# Nanobody design against a colicin immunity domain-containing protein

The target is a colicin immunity domain-containing protein from Streptomycetaceae.

Target sequence: MDTRIEPFLIIASAMLQRRIKAPEFETVFLALFRGPAGEIRGDAGDAVSRLFSAVDSYCADPELRDDHDLDEQSLRLEVARFIERVKEIYGL

Starting nanobody, numbered sequentially along the chain: EVQLVESGGGLVQAGESLRLSCAASGSIDNFILLGWYRQPPGKQREGVAAIKTQERILYAESVKGRFAISKANAKNTVYLQMNSLRPEDTAVYYCKVRIGLRDYWGQGTQVTVSS

The two are predicted to dock like this:
Amino acid sequence: MDTRIEPFLIIASAMLQRRIKAPEFETVFLALFRGPAGEIRGDAGDAVSRLFSAVDSYCADPELRDDHDLDEQSLRLEVARFIERVKEIYGL
Amino acid sequence: EVQLVESGGGLVQAGESLRLSCAASGSIDNFILLGWYRQPPGKQREGVAAIKTQERILYAESVKGRFAISKANAKNTVYLQMNSLRPEDTAVYYCKVRIGLRDYWGQGTQVTVSS
Repeated sequence: MDTRIEPFLIIASAMLQRRIKAPEFETVFLALFRGPAGEIRGDAGDAVSRLFSAVDSYCADPELRDDHDLDEQSLRLEVARFIERVKEIYGL
Repeated sequence: EVQLVESGGGLVQAGESLRLSCAASGSIDNFILLGWYRQPPGKQREGVAAIKTQERILYAESVKGRFAISKANAKNTVYLQMNSLRPEDTAVYYCKVRIGLRDYWGQGTQVTVSS
């Protein structure tokens, strides 16, 4: 397992457990993604990139969201899919 | 701490333009979100336009094609160009900047559009 994935799993778990909210998840995810953990390649890198696209589409303000933007509940669904995908990749 | 000061509001006639400015007291290079919000008379504050950290720009449907948000990093300033103003655009306009886990708000600038 590429251990650089672990910080993403930690904040993803916190988001699903409602220990952090979507704005907090967005802030920390983007900080991690800009560092060495954002350089993961292969299937795990693709999973992180898909989650990045979801974070980029997240908007807290209903008036600013269009049909393709995510609210917090939709973002949480993408976070859950990220965890499932990572478990599949690493046989967890 | 970051302080935000809005300017450029005023009284204009329908169809006219205004440009709002929001000057930040410190660097906004590490922003998560730069945005303009407005509070119409008797209503709740609503989002108008925003720039996300990866330069993705968002607009409320009611202002698309009429308003343009931009920034000047060297001046730590966010702008809102408001064209083809309508009486429905009458509101107090607020600048918001999110850096890290903190949101910073300006005190607001009044925009009044008469018919």

Every structure here is computed, and every binding outcome is inferred from those structures rather than measured.

## CDR2 and CDR1

Round 1 mutates the binder's Gln54 to Tyr, in CDR2, where the glutamine rests against target Phe52. Where this mutation is made, predicted affinity climbs. Tyr54 keeps Phe52 and also reaches target Leu30, probably because a broad ring covers this hydrophobic patch better than an amide does. Elsewhere, binder Glu46 no longer sits close to the like-charged target Glu63. This variant becomes the current lead.

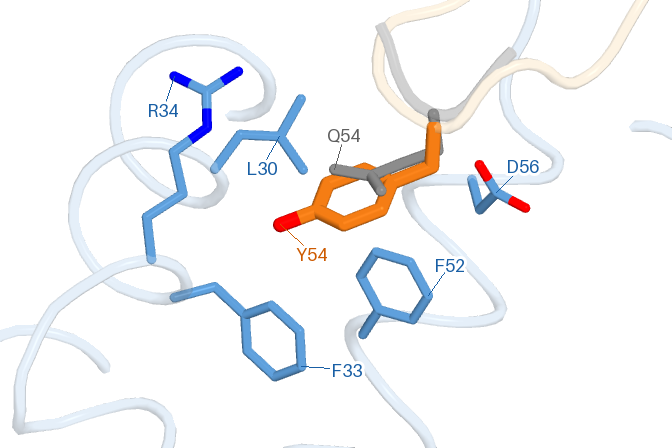
Gln54 to Tyr beside target Leu30, Phe33, Arg34 and Phe52, with the old side chain gray, the new one orange and target residues blue. In every panel, a dashed line is a polar contact in that particular model; some don't hold up in repeat predictions, and the text doesn't count them.

Round 2 changes binder Asn30 to Gly, at a CDR1 position with no steady target contact. Here's what the mutation does in the model: it leaves affinity about the same. Glycine makes no lasting contact either, and binder Thr53 and Arg98 lose their packing on target Leu30 and Pro23 at no apparent cost. The current lead stays.

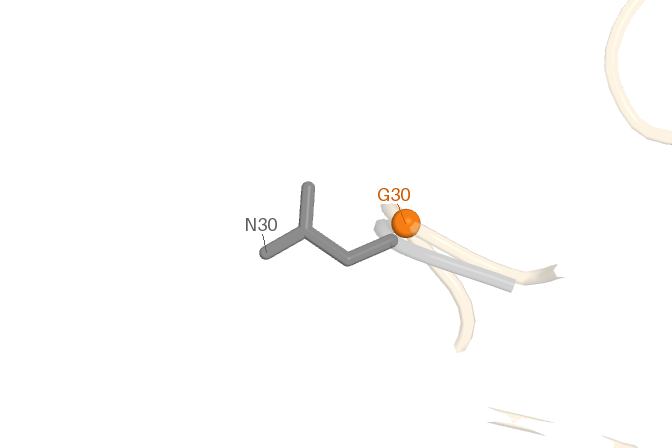
Asn30 to Gly, with no target residue near enough to draw.

Round 3 takes binder Tyr54 to His, replacing the ring that lies on target Leu30 and Phe52. Swap in histidine and the nanobody ends up a weaker predicted binder. His54 keeps only Phe52, suggesting that the smaller, more polar ring cannot span the patch. Binder Thr53 gains a hydrogen bond to target Arg34, while binder Lys52 loses one to the backbone of target Asp56. Tyrosine is retained.

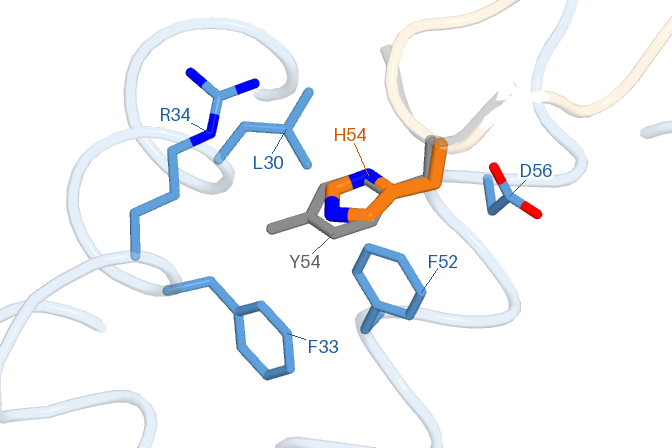
Tyr54 to His near target Leu30, Phe33, Arg34 and Phe52.

Round 4 changes binder Arg56 to Lys, in CDR2, where the arginine forms a salt bridge with target Asp69. The predicted consequence is essentially preserved binding. Lysine keeps the bridge and also leans on target Asp56, so either positive side chain seems to serve. The current lead keeps arginine.

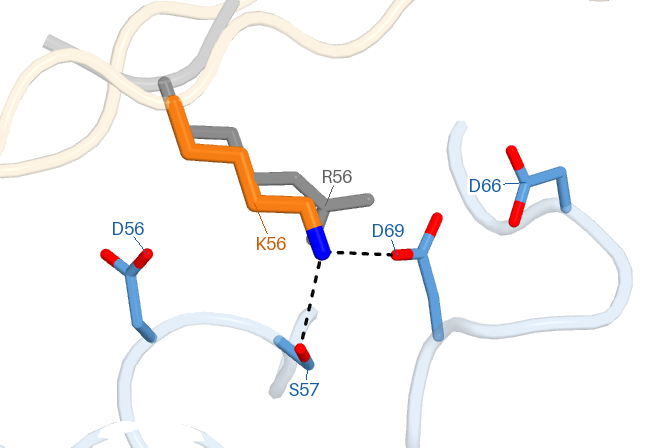
Arg56 to Lys near target Asp56, Ser57, Asp66 and Asp69.

Round 5 mutates binder Ile32 to Asn, replacing a CDR1 side chain that packs against target Glu26. Modelled binding with asparagine worsens sharply. Asn32 loses that packing and only grazes target Thr27 and Leu30. Although Glu26 is charged, its carbon stem offers a nonpolar surface, which probably suits isoleucine better. Ile32 stays.

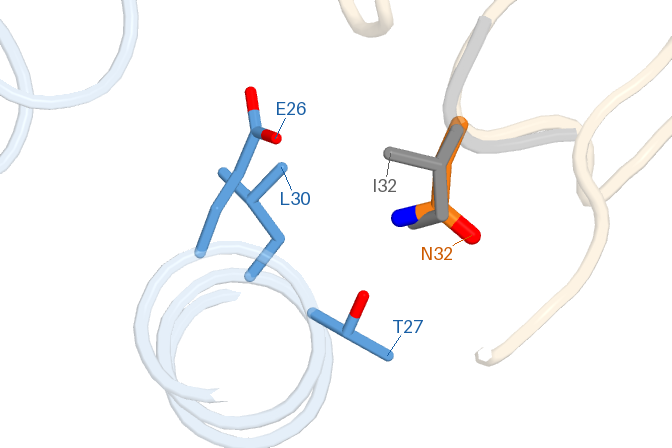
Ile32 to Asn beside target Glu26, Thr27 and Leu30.

## CDR3 and the neighboring loops

Round 6 changes binder Leu101 to Pro, in CDR3, where leucine lies against Glu24 and Thr27 on a target helix. Where proline goes in, predicted affinity slips. Pro101 merely brushes Thr27, likely because it has less reach and constrains the loop. Hydrogen bonds appear from binder Thr53 to target Arg34 and from binder Arg98 to target Thr27, but they do not appear to compensate. Leucine is kept.

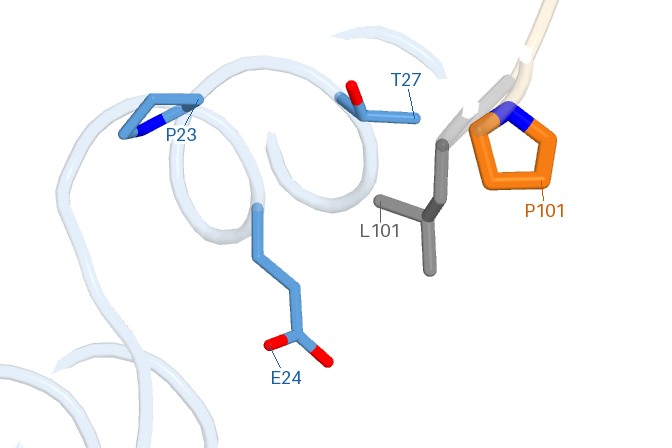
Leu101 to Pro beside target Pro23, Glu24 and Thr27.

Round 7 combines Thr53 to Ser, Tyr54 to Met and Arg98 to Gly in the binder. Thr53 touches target Leu30, Tyr54 covers Leu30 and Phe52, and Arg98 in CDR3 rests on target Pro23. Here's what the trio does: it greatly lowers predicted affinity. Ser53 only skims Leu30 and Arg34, Met54 holds Phe52 alone, and Gly98 has no steady contact. Packing thins at all three sites, so none can be singled out, and the set is dropped.

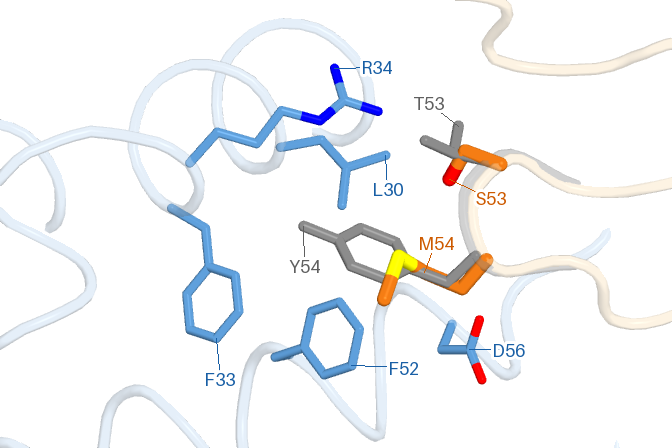
Tyr54 to Met and Thr53 to Ser near target Leu30, Arg34 and Phe52.

Round 8 makes three mutations in the binder's CDR2: Ala50 to Gly, Arg56 to Trp and Leu58 to Lys. Ala50 grazes target Leu64, Arg56 pairs with target Asp69, and Leu58 sits on target Cys59 and Leu64. Swap these in and the nanobody ends up a much weaker predicted binder. It cannot be placed reliably on the target, so its contacts are unknown. Removing a salt bridge and putting charge on a hydrophobic spot are both plausible causes. The current lead stands.

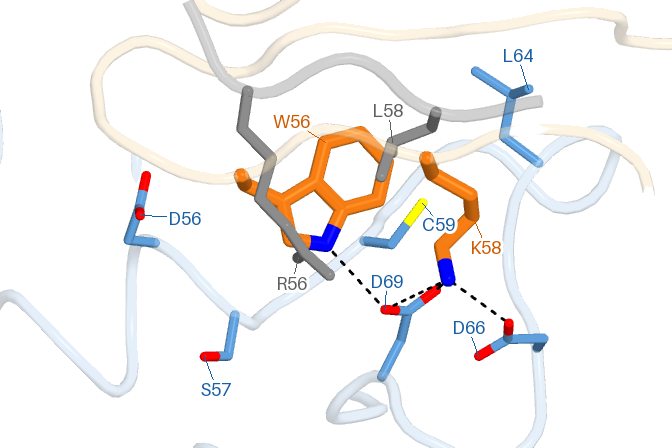
Arg56 to Trp and Leu58 to Lys near target Cys59, Leu64 and Asp69.

Round 9 takes binder Tyr54 to Asp, again replacing the ring over target Leu30 and Phe52. The expected consequence is severely weakened binding. No trustworthy pose emerges, but a short, charged side chain is probably a poor match for these nonpolar residues, even with target Arg34 nearby. Tyr54 remains.

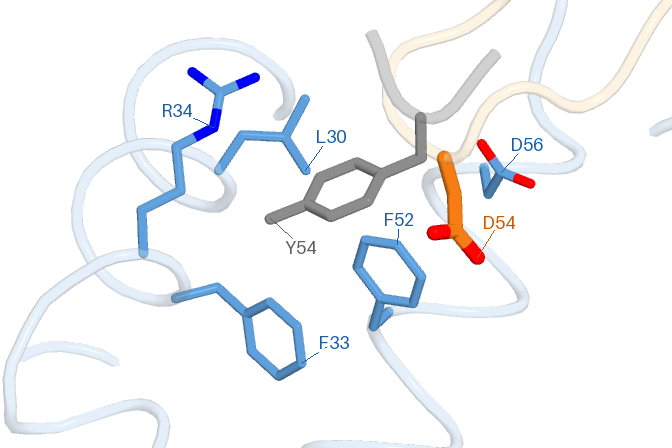
Tyr54 to Asp near target Leu30, Arg34, Phe52 and Asp56.

Round 10 combines binder Phe31 to Ala, Ile32 to Thr and Gly100 to Thr. In CDR1, Phe31 lightly touches target Arg34 and Ile32 packs against Glu26; in CDR3, the Gly100 backbone hydrogen-bonds to target Thr27. Predicted binding with this set worsens greatly, and the model finds no convincing arrangement. A polar residue at 32 echoes round 5, and a side chain at 100 could disturb the backbone bond, but neither is isolated here. None is carried forward.

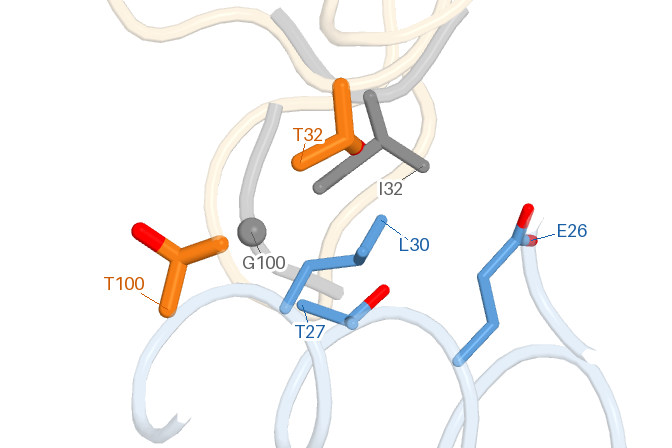
Ile32 to Thr and Gly100 to Thr beside target Glu26, Thr27 and Leu30.

## Along the length of CDR2

Round 11 changes binder Ala50 to Tyr, Lys52 to Glu and Tyr54 to Val. Ala50 is in slight contact with target Leu64, and Tyr54 covers Leu30 and Phe52. Lys52 forms a salt bridge with target Glu26 and hydrogen-bonds to the backbone of target Val55, Asp56 and Tyr58. Where these mutations are made, computed affinity falls steeply, and the pose becomes uncertain. Glutamate at 52 would face an acid and backbone carbonyls, a likely repulsion, though added bulk at 50 or the missing ring at 54 could matter too. The current lead is unchanged.

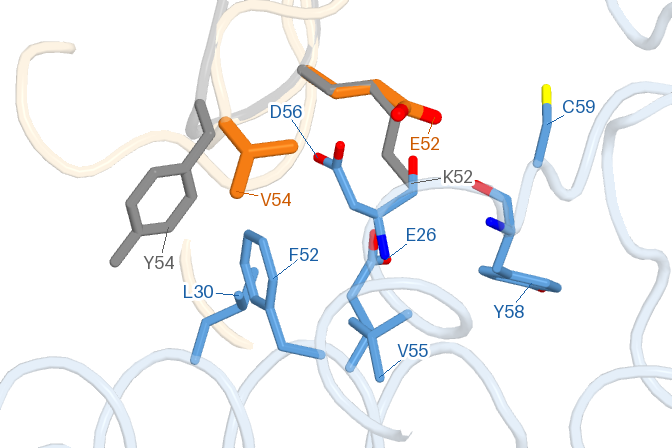
Lys52 to Glu and Tyr54 to Val, laid onto the earlier design's pose, near target Glu26, Leu30, Phe52 and Tyr58.

Round 12 combines binder Leu58 to Phe, Tyr59 to Leu and Gly100 to His. Leu58 rests on target Cys59 and Leu64, Tyr59 brushes Glu63 and Leu64, and Gly100 bonds through its backbone to Thr27. Here's what the combination does in the model: it lowers affinity drastically. Larger residues at 58 or 100 may crowd the interface, but without a dependable pose, contacts cannot explain the result. All three are discarded.

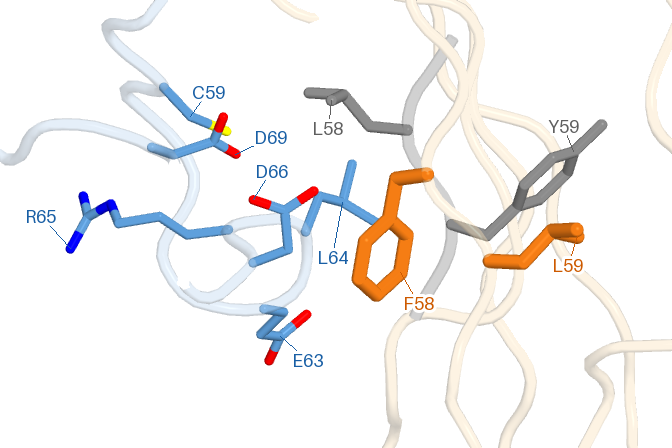
Leu58 to Phe and Tyr59 to Leu near target Cys59, Glu63 and Leu64.

Round 13 mutates binder Thr53 to Ala, where threonine packs against target Leu30. Swap in alanine and the nanobody ends up a stronger predicted binder. Ala53 only grazes Leu30 and Arg34, but its neighbor Tyr54 now packs on Arg34, while binder Arg98 leaves target Pro23. The smaller residue may give the tyrosine room to settle. Serine at 53 in round 7 had no such ring beside it. This variant becomes the current lead.

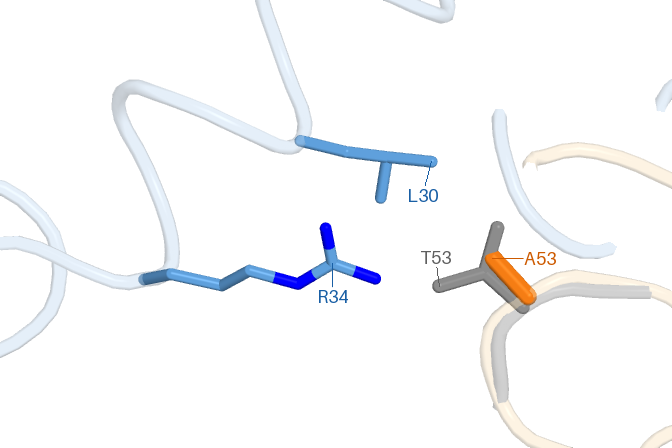
Thr53 to Ala beside target Leu30 and Arg34.

## The target's helix face and acidic loop

Round 14 combines binder Asn30 to Gly, Leu101 to Phe and Arg102 to Thr. Of the three, only Leu101 has steady contacts, with target Glu24 and Thr27. The predicted consequence is strengthened binding. Phe101 keeps both partners and extends to target Val28, while Gly30 and Thr102 make no lasting contact. Wider coverage of the helix is a plausible reason, and Gly30 alone changed little in round 2, but the effects of Phe101 and Thr102 are not separated. All three enter the current lead.

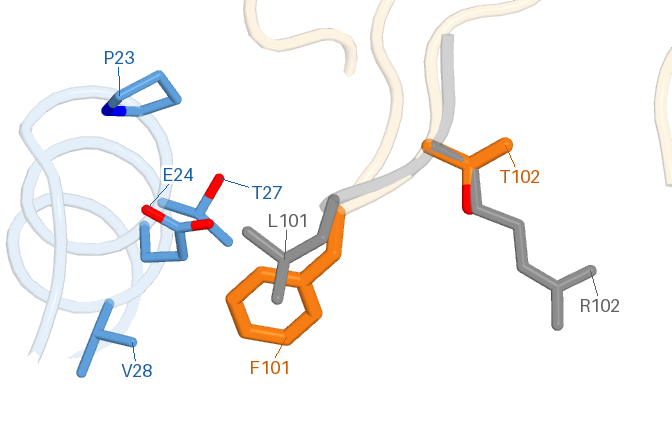
Leu101 to Phe and Arg102 to Thr near target Pro23, Glu24, Thr27 and Val28.

Round 15 changes binder Leu58 to Ser, replacing the side chain on target Cys59 and Leu64. Expected binding with serine worsens greatly. Ser58 retains Leu64 but loses Cys59, probably being too small and polar to fill the site. Binder Arg56 gains contact with target Ser57, and Tyr54 comes off target Arg34. Leucine stays.

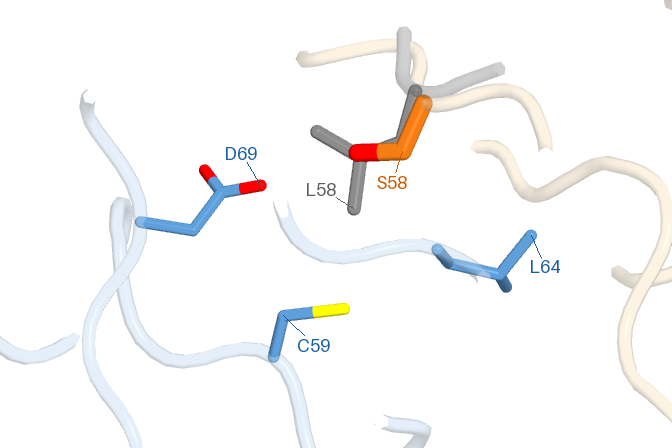
Leu58 to Ser near target Cys59, Leu64 and Asp69.

Round 16 takes binder Arg56 to Val, at the salt bridge with target Asp69. Where valine is introduced, predicted affinity drops sharply. Val56 only skims target Asp56, the bridge is gone, and binder Tyr54 again loses target Arg34. Since lysine was tolerated, this acidic loop appears to need a long, positive partner. Arg56 is kept.

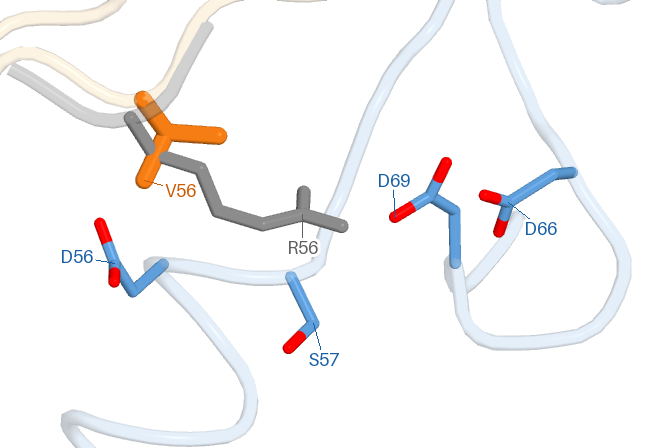
Arg56 to Val near target Asp56, Ser57, Asp66 and Asp69.

## The resulting design

The best design overall comes from round 14 and carries Asn30 to Gly, Thr53 to Ala, Gln54 to Tyr, Leu101 to Phe and Arg102 to Thr. It is predicted to bind far better than the starting nanobody, with a confidently modelled interface.

Final sequence: EVQLVESGGGLVQAGESLRLSCAASGSIDGFILLGWYRQPPGKQREGVAAIKAYERILYAESVKGRFAISKANAKNTVYLQMNSLRPEDTAVYYCKVRIGFTDYWGQGTQVTVSS

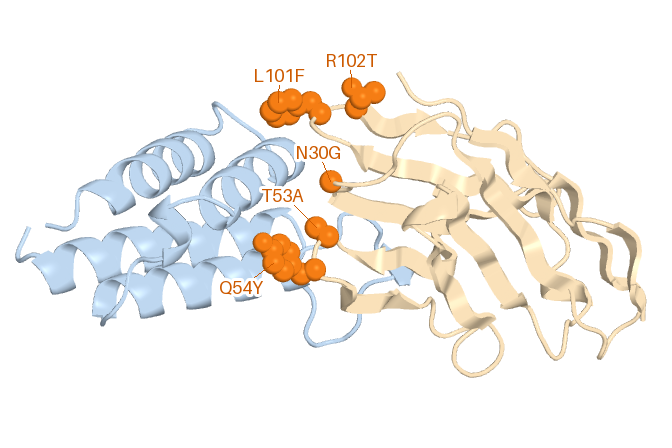
The whole final complex, with the target pale blue, the binder pale orange and side chains that differ from the start as orange spheres.

## What this target wants from a binder

The predictions favor a large aromatic residue at binder position 54, with a small alanine beside it at 53. In the final model, Tyr54 covers target Leu30, Phe33, Arg34 and Phe52 and hydrogen-bonds to Arg34. They also favor hydrophobic side chains at three other binder positions: isoleucine at 32 against target Glu26, leucine at 58 on Cys59 and Leu64, and a bulky residue at 101 along Glu24, Thr27 and Val28. Phenylalanine fills that last role, though it was tested only in combination.

Binder position 56 is best kept positive, as arginine or lysine, to pair with target Asp69. Binder Lys52, which binds target Glu26 and the Tyr58 backbone, and Gly100, whose backbone binds target Thr27, also look worth keeping, although they were changed only alongside other residues. Framework Tyr37 packs against and hydrogen-bonds to target Asp61 but was never varied.

The predictions argue against histidine or aspartate at binder position 54, small polar residues at 32 or 58, proline at 101, and loss of the positive charge at 56.